The target is a post-transcriptional regulator from Paenibacillaceae, or possibly one domain of it: MDSTIEEMDGQELEEAIELLCCSKAEELRLVGYEHVTSKDVWNCISHKYEKHGVPQLHQLVNDILSLKATSFMNYMTLSAYRGSSF

The starting design is a 91-residue minibinder: SAKKERKRTKRNMKKLIKRTKLAKALKPKRLRRLLLLTLIDAVLNGKFGFSKKEDFQEFADFFEEFKDDFKEVLEPEDFNAVKERIKKKLN

The two are predicted to dock like this:
Amino acid sequence: MDSTIEEMDGQELEEAIELLCCSKAEELRLVGYEHVTSKDVWNCISHKYEKHGVPQLHQLVNDILSLKATSFMNYMTLSAYRGSSF
Amino acid sequence: SAKKERKRTKRNMKKLIKRTKLAKALKPKRLRRLLLLTLIDAVLNGKFGFSKKEDFQEFADFFEEFKDDFKEVLEPEDFNAVKERIKKKLN
Repeated sequence: MDSTIEEMDGQELEEAIELLCCSKAEELRLVGYEHVTSKDVWNCISHKYEKHGVPQLHQLVNDILSLKATSFMNYMTLSAYRGSSF
Repeated sequence: SAKKERKRTKRNMKKLIKRTKLAKALKPKRLRRLLLLTLIDAVLNGKFGFSKKEDFQEFADFFEEFKDDFKEVLEPEDFNAVKERIKKKLN
């Protein structure tokens, strides 16, 4: 076990996840989704955890890194429908 | 499937060690290193479909294939520690 992982606490974890979401948002903006924010990325990722909560760190990291632009846009489209009541 | 999970996890590690758009956005190298070590530790603890000795050999081959990229992100101490953990998994 390396010393870096053993020193991570809840505040460092939150910072690392926020930065990862920011990095993913920048990636999505660079491929043409100009208004994407880190909050949009987090909302997309976390919505599948609504019932059972946020998973362990390694799974969360893997999920954020695996997020594809098409899956994100499908989420944003569905999210717009939910926000637009009929 | 276990094979699909192993493949996805290796792909994600490559995103952290290569000069990609995502890696450029992770400006504090410390956080890239922490995220990478989180995934490596999970693999070596049997997560993401790495459960059998042959799976750990697969990871060993991957780590060796990209060792220079891993060295660029990891501190020498951490790099050597990962090498030793891999050796123990293969014994």

The site lies on the target's helices. One stretch runs from E12 to E27, with acidic side chains flanking the nonpolar A16, L19 and L20. Another runs from L57 to S66, mixing greasy V61 and L65 with polar H58, Q59 and N62. All structures here are computed, so every binding effect is a prediction, not a measurement.

Each variant is made from the best design so far, called the template. Edited positions always belong to the binder.

Problem: The first variant has L to Y at position 34 and K to N at position 47. L34 rests against target M8, and K47, in a loop, against target H58. How does it compare with the template?

Solution: It probably underperforms by a wide margin. No reliable bound arrangement emerges, so there are no new contacts to read. The bulkier ring or the shorter loop residue could be responsible.

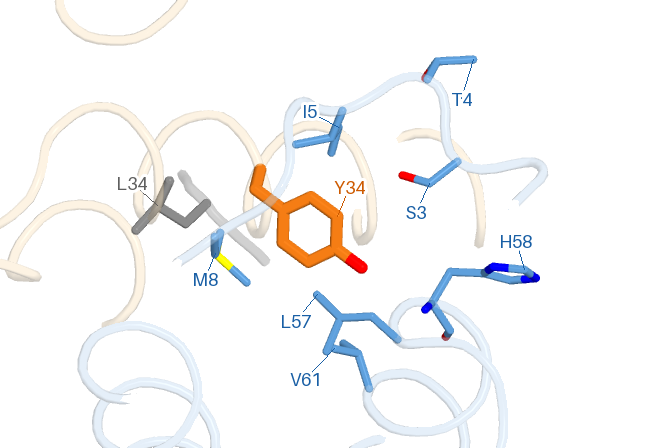
L to Y at position 34, with the old side chain gray, the new one orange and target residues, including I5, M8 and L57, blue. Each close-up shows one of several predicted models, with close polar atoms joined by dashes; the text follows the consensus of the predictions, so the two can differ.

Problem: R33, in the binder's second helix, has no lasting contact with the target. Does R to A at position 33 improve binding?

Solution: No, predicted binding declines sharply, and the binder's placement becomes uncertain. The contacts don't explain this, though the arginine may support the binder's own structure.

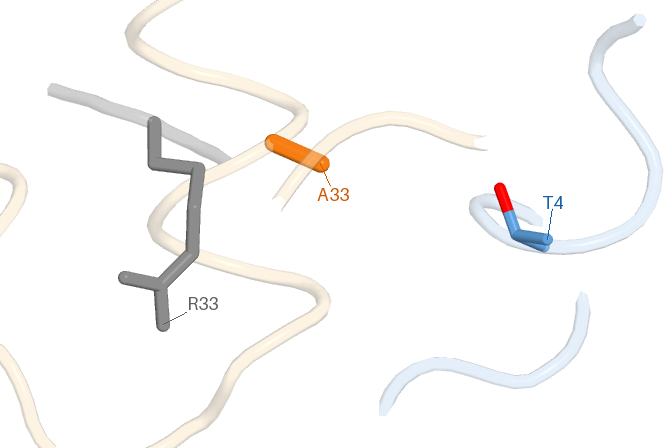
R to A at position 33, shown with target T4.

Problem: D78, in the binder's fourth helix, only grazes target T4. How does binding shift, if at all, with D to Y at position 78?

Solution: It is predicted to shift far downward, with no convincing complex. Losing so faint a contact hardly accounts for that, so the aspartate may have another role.

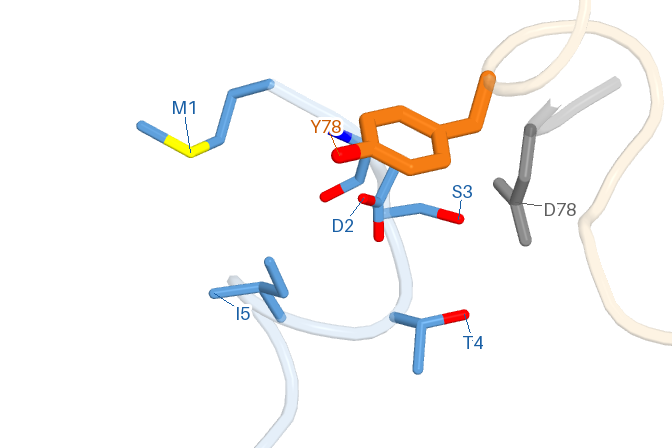
D to Y at position 78, overlaid on the template's pose, with target residues M1 to I5.

Problem: Binder K47 leans on target H58, while binder E77 just brushes target S3. What is the effect of K to T at position 47 together with E to Y at position 77?

Solution: The variant probably falls far short of the template, and it cannot be placed reliably. Both variants that replace K47 fare badly, hinting that its long side chain is useful, but each carries a second edit.

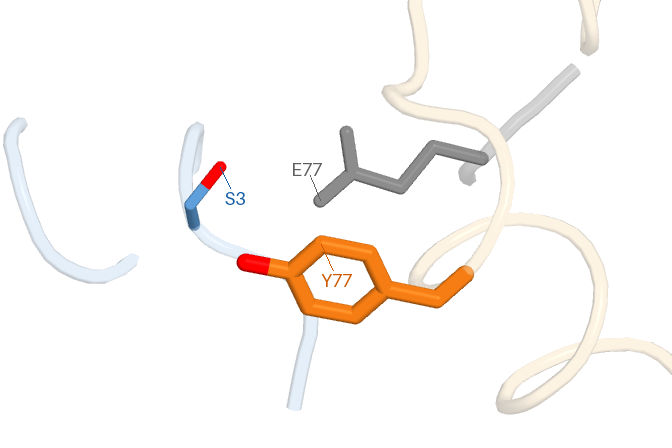
E to Y at position 77, overlaid on the template's pose, with target S3.

Problem: A42, in the binder's second helix, sits against target H58. Is binding better with A to E at position 42?

Solution: No, it is expected to be much worse, with no well-defined docking. A likely reason is that a spot suited to a methyl group cannot take a longer, charged side chain that needs water around it.

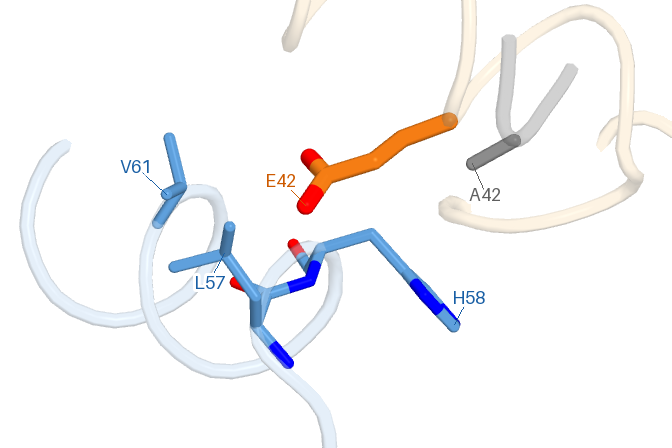
A to E at position 42, overlaid on the template's pose, with target L57, H58 and V61.

Problem: Next come A to R at position 25 and L to I at position 39. The loop residue A25 touches target S23, and L39 nestles against target V61 and N62. Does binding move either way?

Solution: Modelled binding drops steeply, leaving no trustworthy arrangement. Arginine may crowd the loop, or isoleucine, which branches closer to the backbone than leucine, may fit the helix less well.

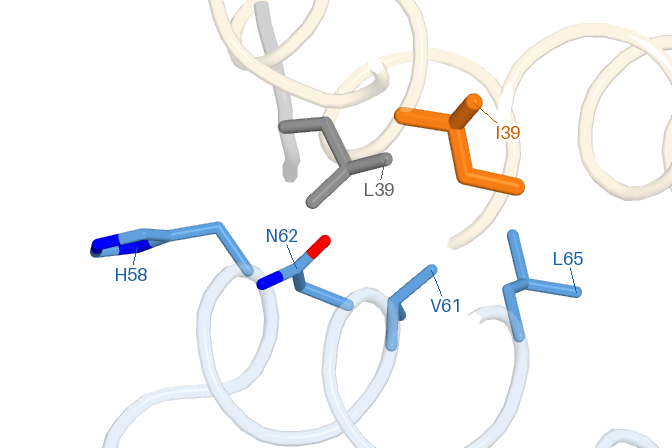
L to I at position 39, with target H58, V61, N62 and L65.

Problem: Binder L37 contacts target I5, and the binder's loop residue F48 lies across target H58, Q59 and N62. How does the design fare with L to N at position 37 and F to S at position 48?

Solution: It probably does much worse than the template, and finds no clear seat on the target. Both edits trade hydrophobic surface for a polar group, so either could undo useful packing.

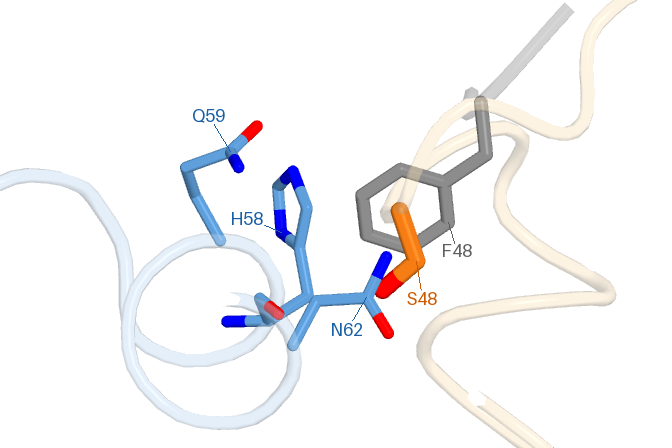
F to S at position 48, overlaid on the template's pose, with target H58, Q59 and N62.

Problem: L26, at the start of the binder's second helix, touches target L19. Does L to S at position 26 strengthen binding?

Solution: Yes, predicted binding improves, and this variant becomes the template. S26 makes no persistent contact with the target, so its contacts don't explain the gain. Serine often suits the beginning of a helix, and it may help this turn settle.

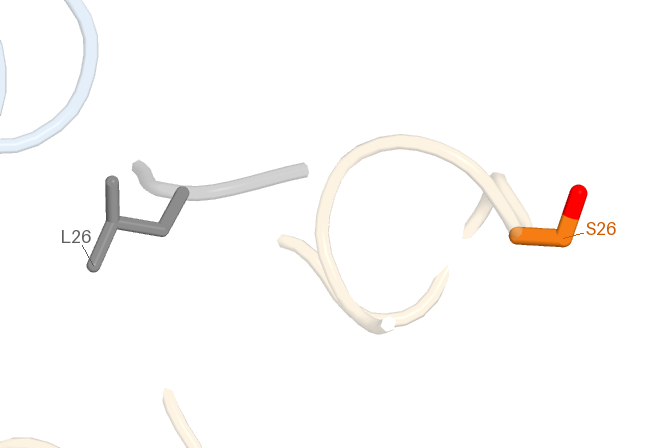
L to S at position 26, with the old binder overlaid on the new pose and no target residue near enough to draw.

Problem: Binder F48 still covers target H58, Q59 and N62. What happens to binding with F to E at position 48?

Solution: It is predicted to fall a long way, with no dependable complex. This time the edit stands alone. The flat ring probably supplies a broad packing surface that a flexible, charged glutamate cannot, even beside polar neighbours.

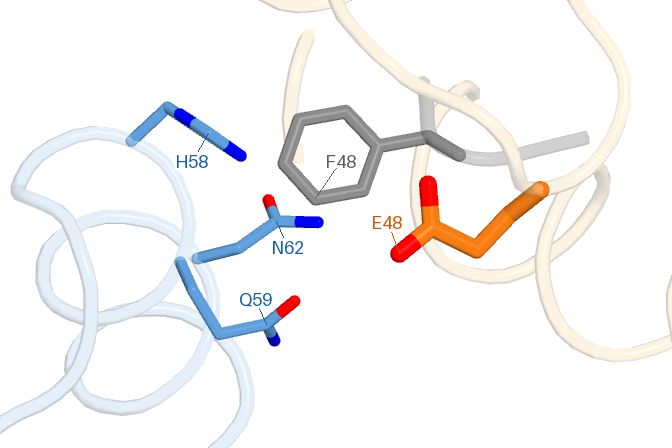
F to E at position 48, overlaid on the template's pose, with target H58, Q59 and N62.

Problem: N12, in the binder's first helix, hydrogen-bonds to target N62 and S66 and touches target L65. Binder F48 lies on the patch around target H58. How do N to Y at position 12 and F to Q at position 48 affect the design?

Solution: It probably trails the template badly, and its binding geometry is unresolved. A compact hydrogen-bonding residue and the loop's ring disappear together, so their costs cannot be separated.

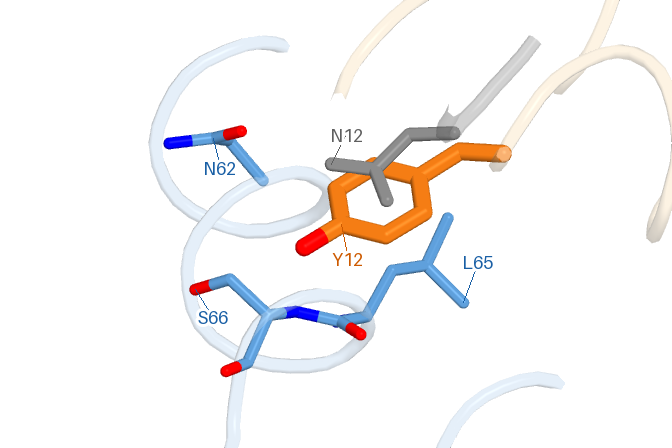
N to Y at position 12, with target N62, L65 and S66.

Problem: In the template's second helix, L34 now only skims target E12, and D41 has no regular target partner. Do L to K at position 34 and D to V at position 41 improve binding?

Solution: Yes, computed binding improves, and both edits join S26 in the template. K34 lies against target E12 and forms a salt bridge with it, while V41 has no lasting target contact. Elsewhere, binder K15 gains a salt bridge to target E27, and binder R19 meets target S23 and hydrogen-bonds to its backbone. Pairing lysine with an acidic neighbour is a plausible reason, but valine could also help through the binder's fold.

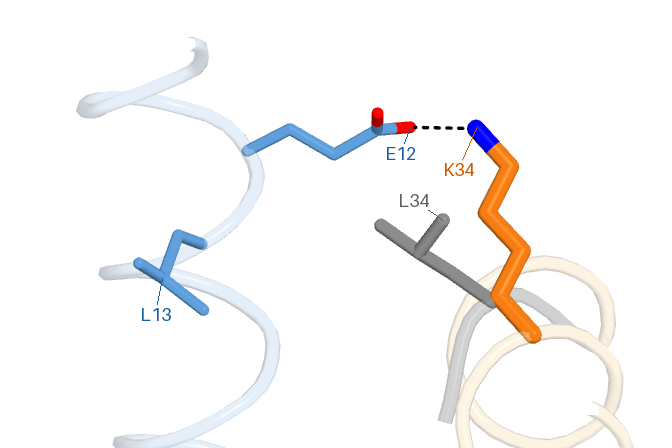
L to K at position 34, with target E12 and L13.

Problem: This variant combines F to E at position 48 with D to T at position 78. F48 rests on target H58, Q59 and N62, while D78 now has no consistent target contact. Which way, if any, does binding shift?

Solution: It shifts far downward in the prediction, with no credible docking. The glutamate edit was damaging alone on the previous template and may be enough here, so this says little about threonine.

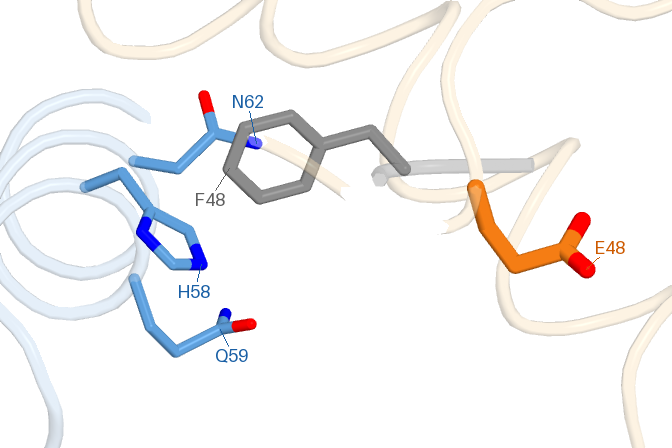
F to E at position 48, overlaid on the template's pose, with target H58, Q59 and N62.

Problem: Binder N12 hydrogen-bonds to target N62 and S66, while binder R19 bonds to the backbone of target S23 and forms a salt bridge with target E26. How does a variant with N to L at position 12 and R to Q at position 19 compare?

Solution: It probably underperforms the template heavily. The binder moves on the target, with L12 against target L20 and L65 and Q19 just reaching target L19. Binder T9 loses its hydrogen bond to target N62. Binder K15 leaves target E27 and the like-charged K24 to bond with target S23, and binder F48 picks up target V61. The new contacts apparently cannot replace the polar network that positions the first helix, though neither edit is isolated.

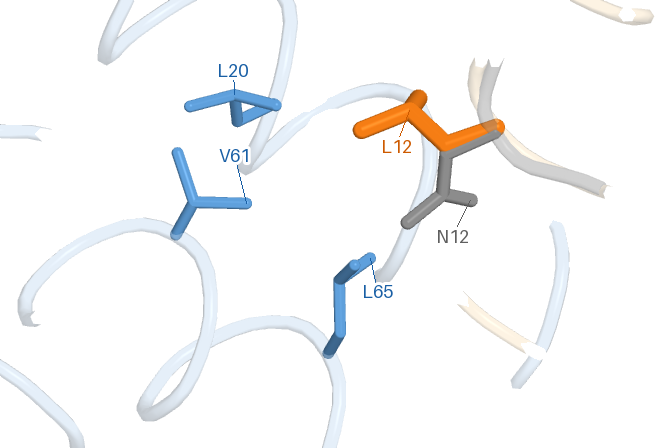
N to L at position 12, with the old binder overlaid on the new pose, beside target L20, V61 and L65.

Problem: In the current template, F48 keeps its contacts with target H58, Q59 and N62. Does F to E at position 48, alone in this background, help binding?

Solution: No, predicted binding again declines severely, and no reliable complex appears. The edits at positions 34 and 41 do not seem to make the ring dispensable.

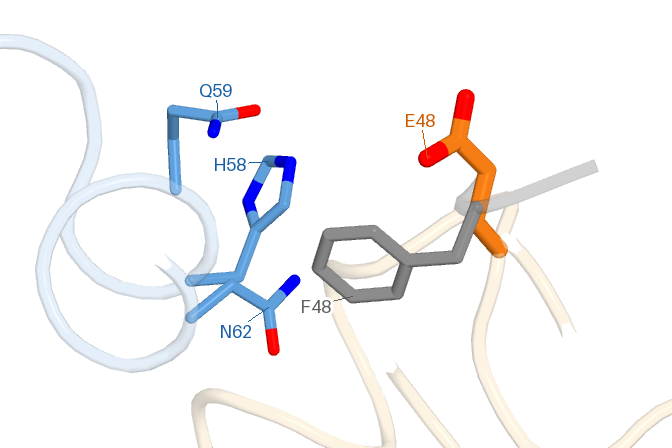
F to E at position 48, with target H58, Q59 and N62.

Problem: The binder's loop residue A25 no longer stays in touch with the target. How does binding respond to A to S at position 25?

Solution: It is not expected to shift appreciably, so the template keeps alanine. S25 also lacks a firm partner, which may be why this small change is tolerated. Binder K34 gains a salt bridge to target E6 and binder L31 loses contact with target E12, with no clear net effect.

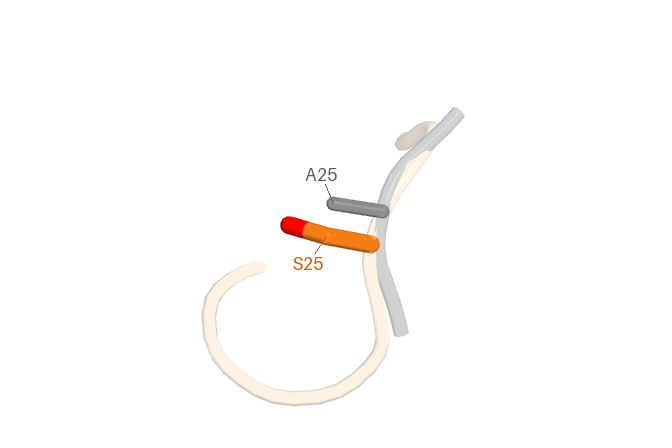
A to S at position 25, with no target residue near enough to draw.

Problem: Binder D78 has no stable contact with the target. How does D to T at position 78 perform by itself?

Solution: It probably performs far below the template, with no settled placement. Interface contacts offer no explanation. Since tyrosine and threonine each do badly alone, the aspartate may help hold the binder's fourth helix in shape.

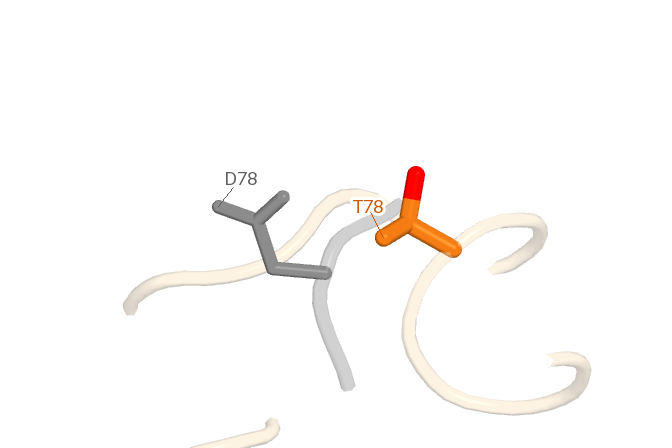
D to T at position 78, overlaid on the template's pose, with no target residue near enough to draw.

Problem: Binder R19 engages target S23 and pairs with target E26. Is binding stronger with R to S at position 19?

Solution: No, predicted binding is about on a par, and the template is unchanged. S19 has no lasting target contact, and the salt bridge from binder K15 to target E27 also goes. These links may be worth little because water competes for them. That points toward position 12 as the trouble in the earlier double edit with position 19, although serine is not glutamine.

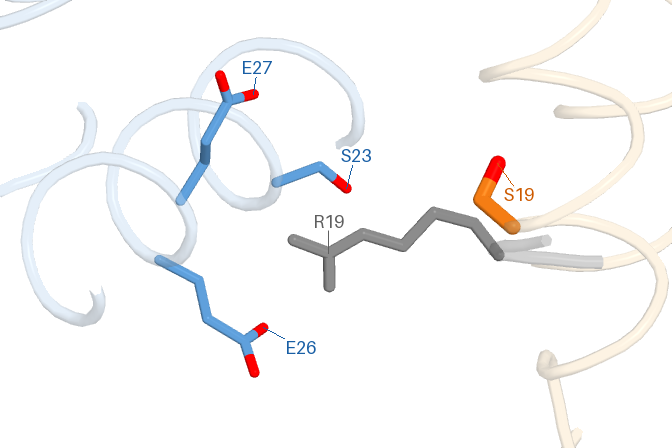
R to S at position 19, with target S23, E26 and E27.

Problem: Binder K34 forms a salt bridge with target E12, and binder F48 spans target H58, Q59 and N62. How does binding shift, if at all, with K to R at position 34 and F to I at position 48?

Solution: It is predicted to shift sharply downward, leaving the complex undefined. The edits preserve charge and hydrophobicity respectively, so shape probably matters at one position or both.

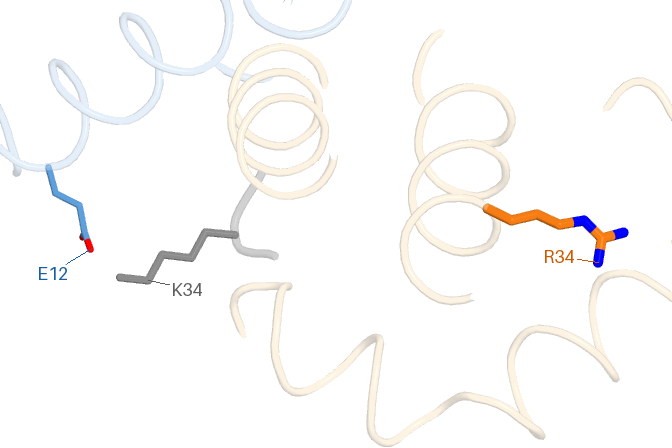
K to R at position 34, overlaid on the template's pose, with target E12.

Problem: P28, early in the binder's second helix, rests on target L19, and binder K34 pairs with target E12. What do P to D at position 28 and K to R at position 34 do to the design?

Solution: It probably ends up far behind the template, without a believable bound arrangement. Aspartate would put a charge beside a hydrophobic residue and remove proline's rigidity. Arginine at 34 is also suspect, appearing in two poor variants, but it is never tested alone.

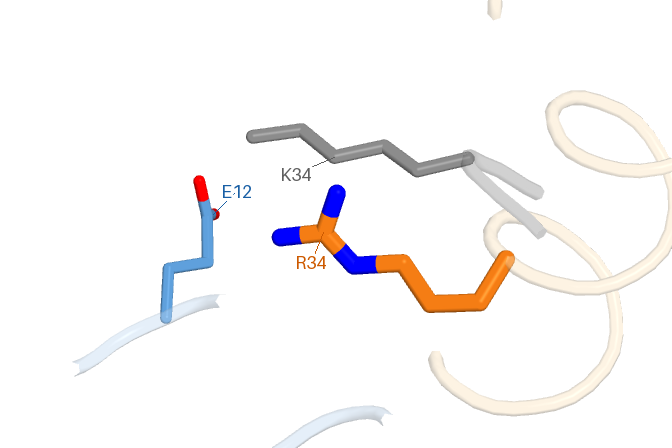
K to R at position 34 in this variant, overlaid on the template's pose, with target E12.

The best design carries L to S at position 26, L to K at position 34 and D to V at position 41. It has a confidently modelled interface and is predicted to bind far better than the start.

Its sequence is: SAKKERKRTKRNMKKLIKRTKLAKASKPKRLRRKLLLTLIVAVLNGKFGFSKKEDFQEFADFFEEFKDDFKEVLEPEDFNAVKERIKKKLN

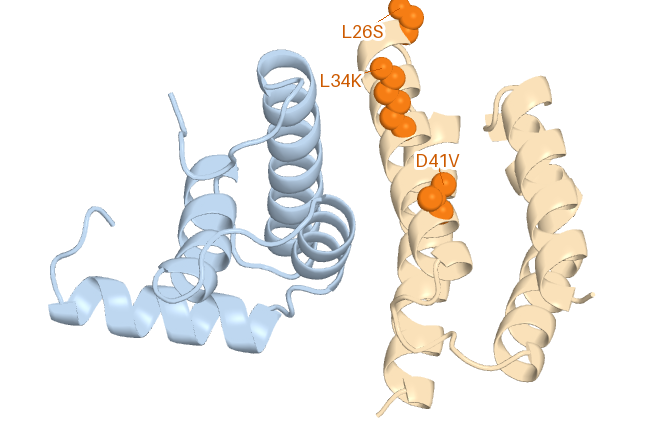
The whole final complex, with the target pale blue, the binder pale orange and side chains that differ from the start as orange spheres.

So what does this target want? The predictions favor a largely nonpolar helix face, with binder P28, L31 and L35 covering the patch of target A16, L19 and L20, and binder T38, L39 and A42 covering target L57, H58, V61 and N62. The clearest evidence lies around target H58, where glutamate at either binder position 42 or 48 is very costly. A small residue at 42 and an aromatic ring at 48 are the favored choices. Every variant lacking F48 fares far worse, though only glutamate is tested alone.

Around that core, the predictions favor compact polar residues at binder positions 9 and 12, hydrogen-bonding in the region of target N62 and S66. They also favor serine at 26, and lysine at 34 facing target E12 together with valine at 41. Positions 19 and 25 each tolerate serine.

The predictions argue against adding negative charge to the packed face, and against assuming that a similar side chain is a safe swap. They also favor keeping binder R33 and D78, whose tested replacements sharply lower expected binding even though neither residue holds on to the target.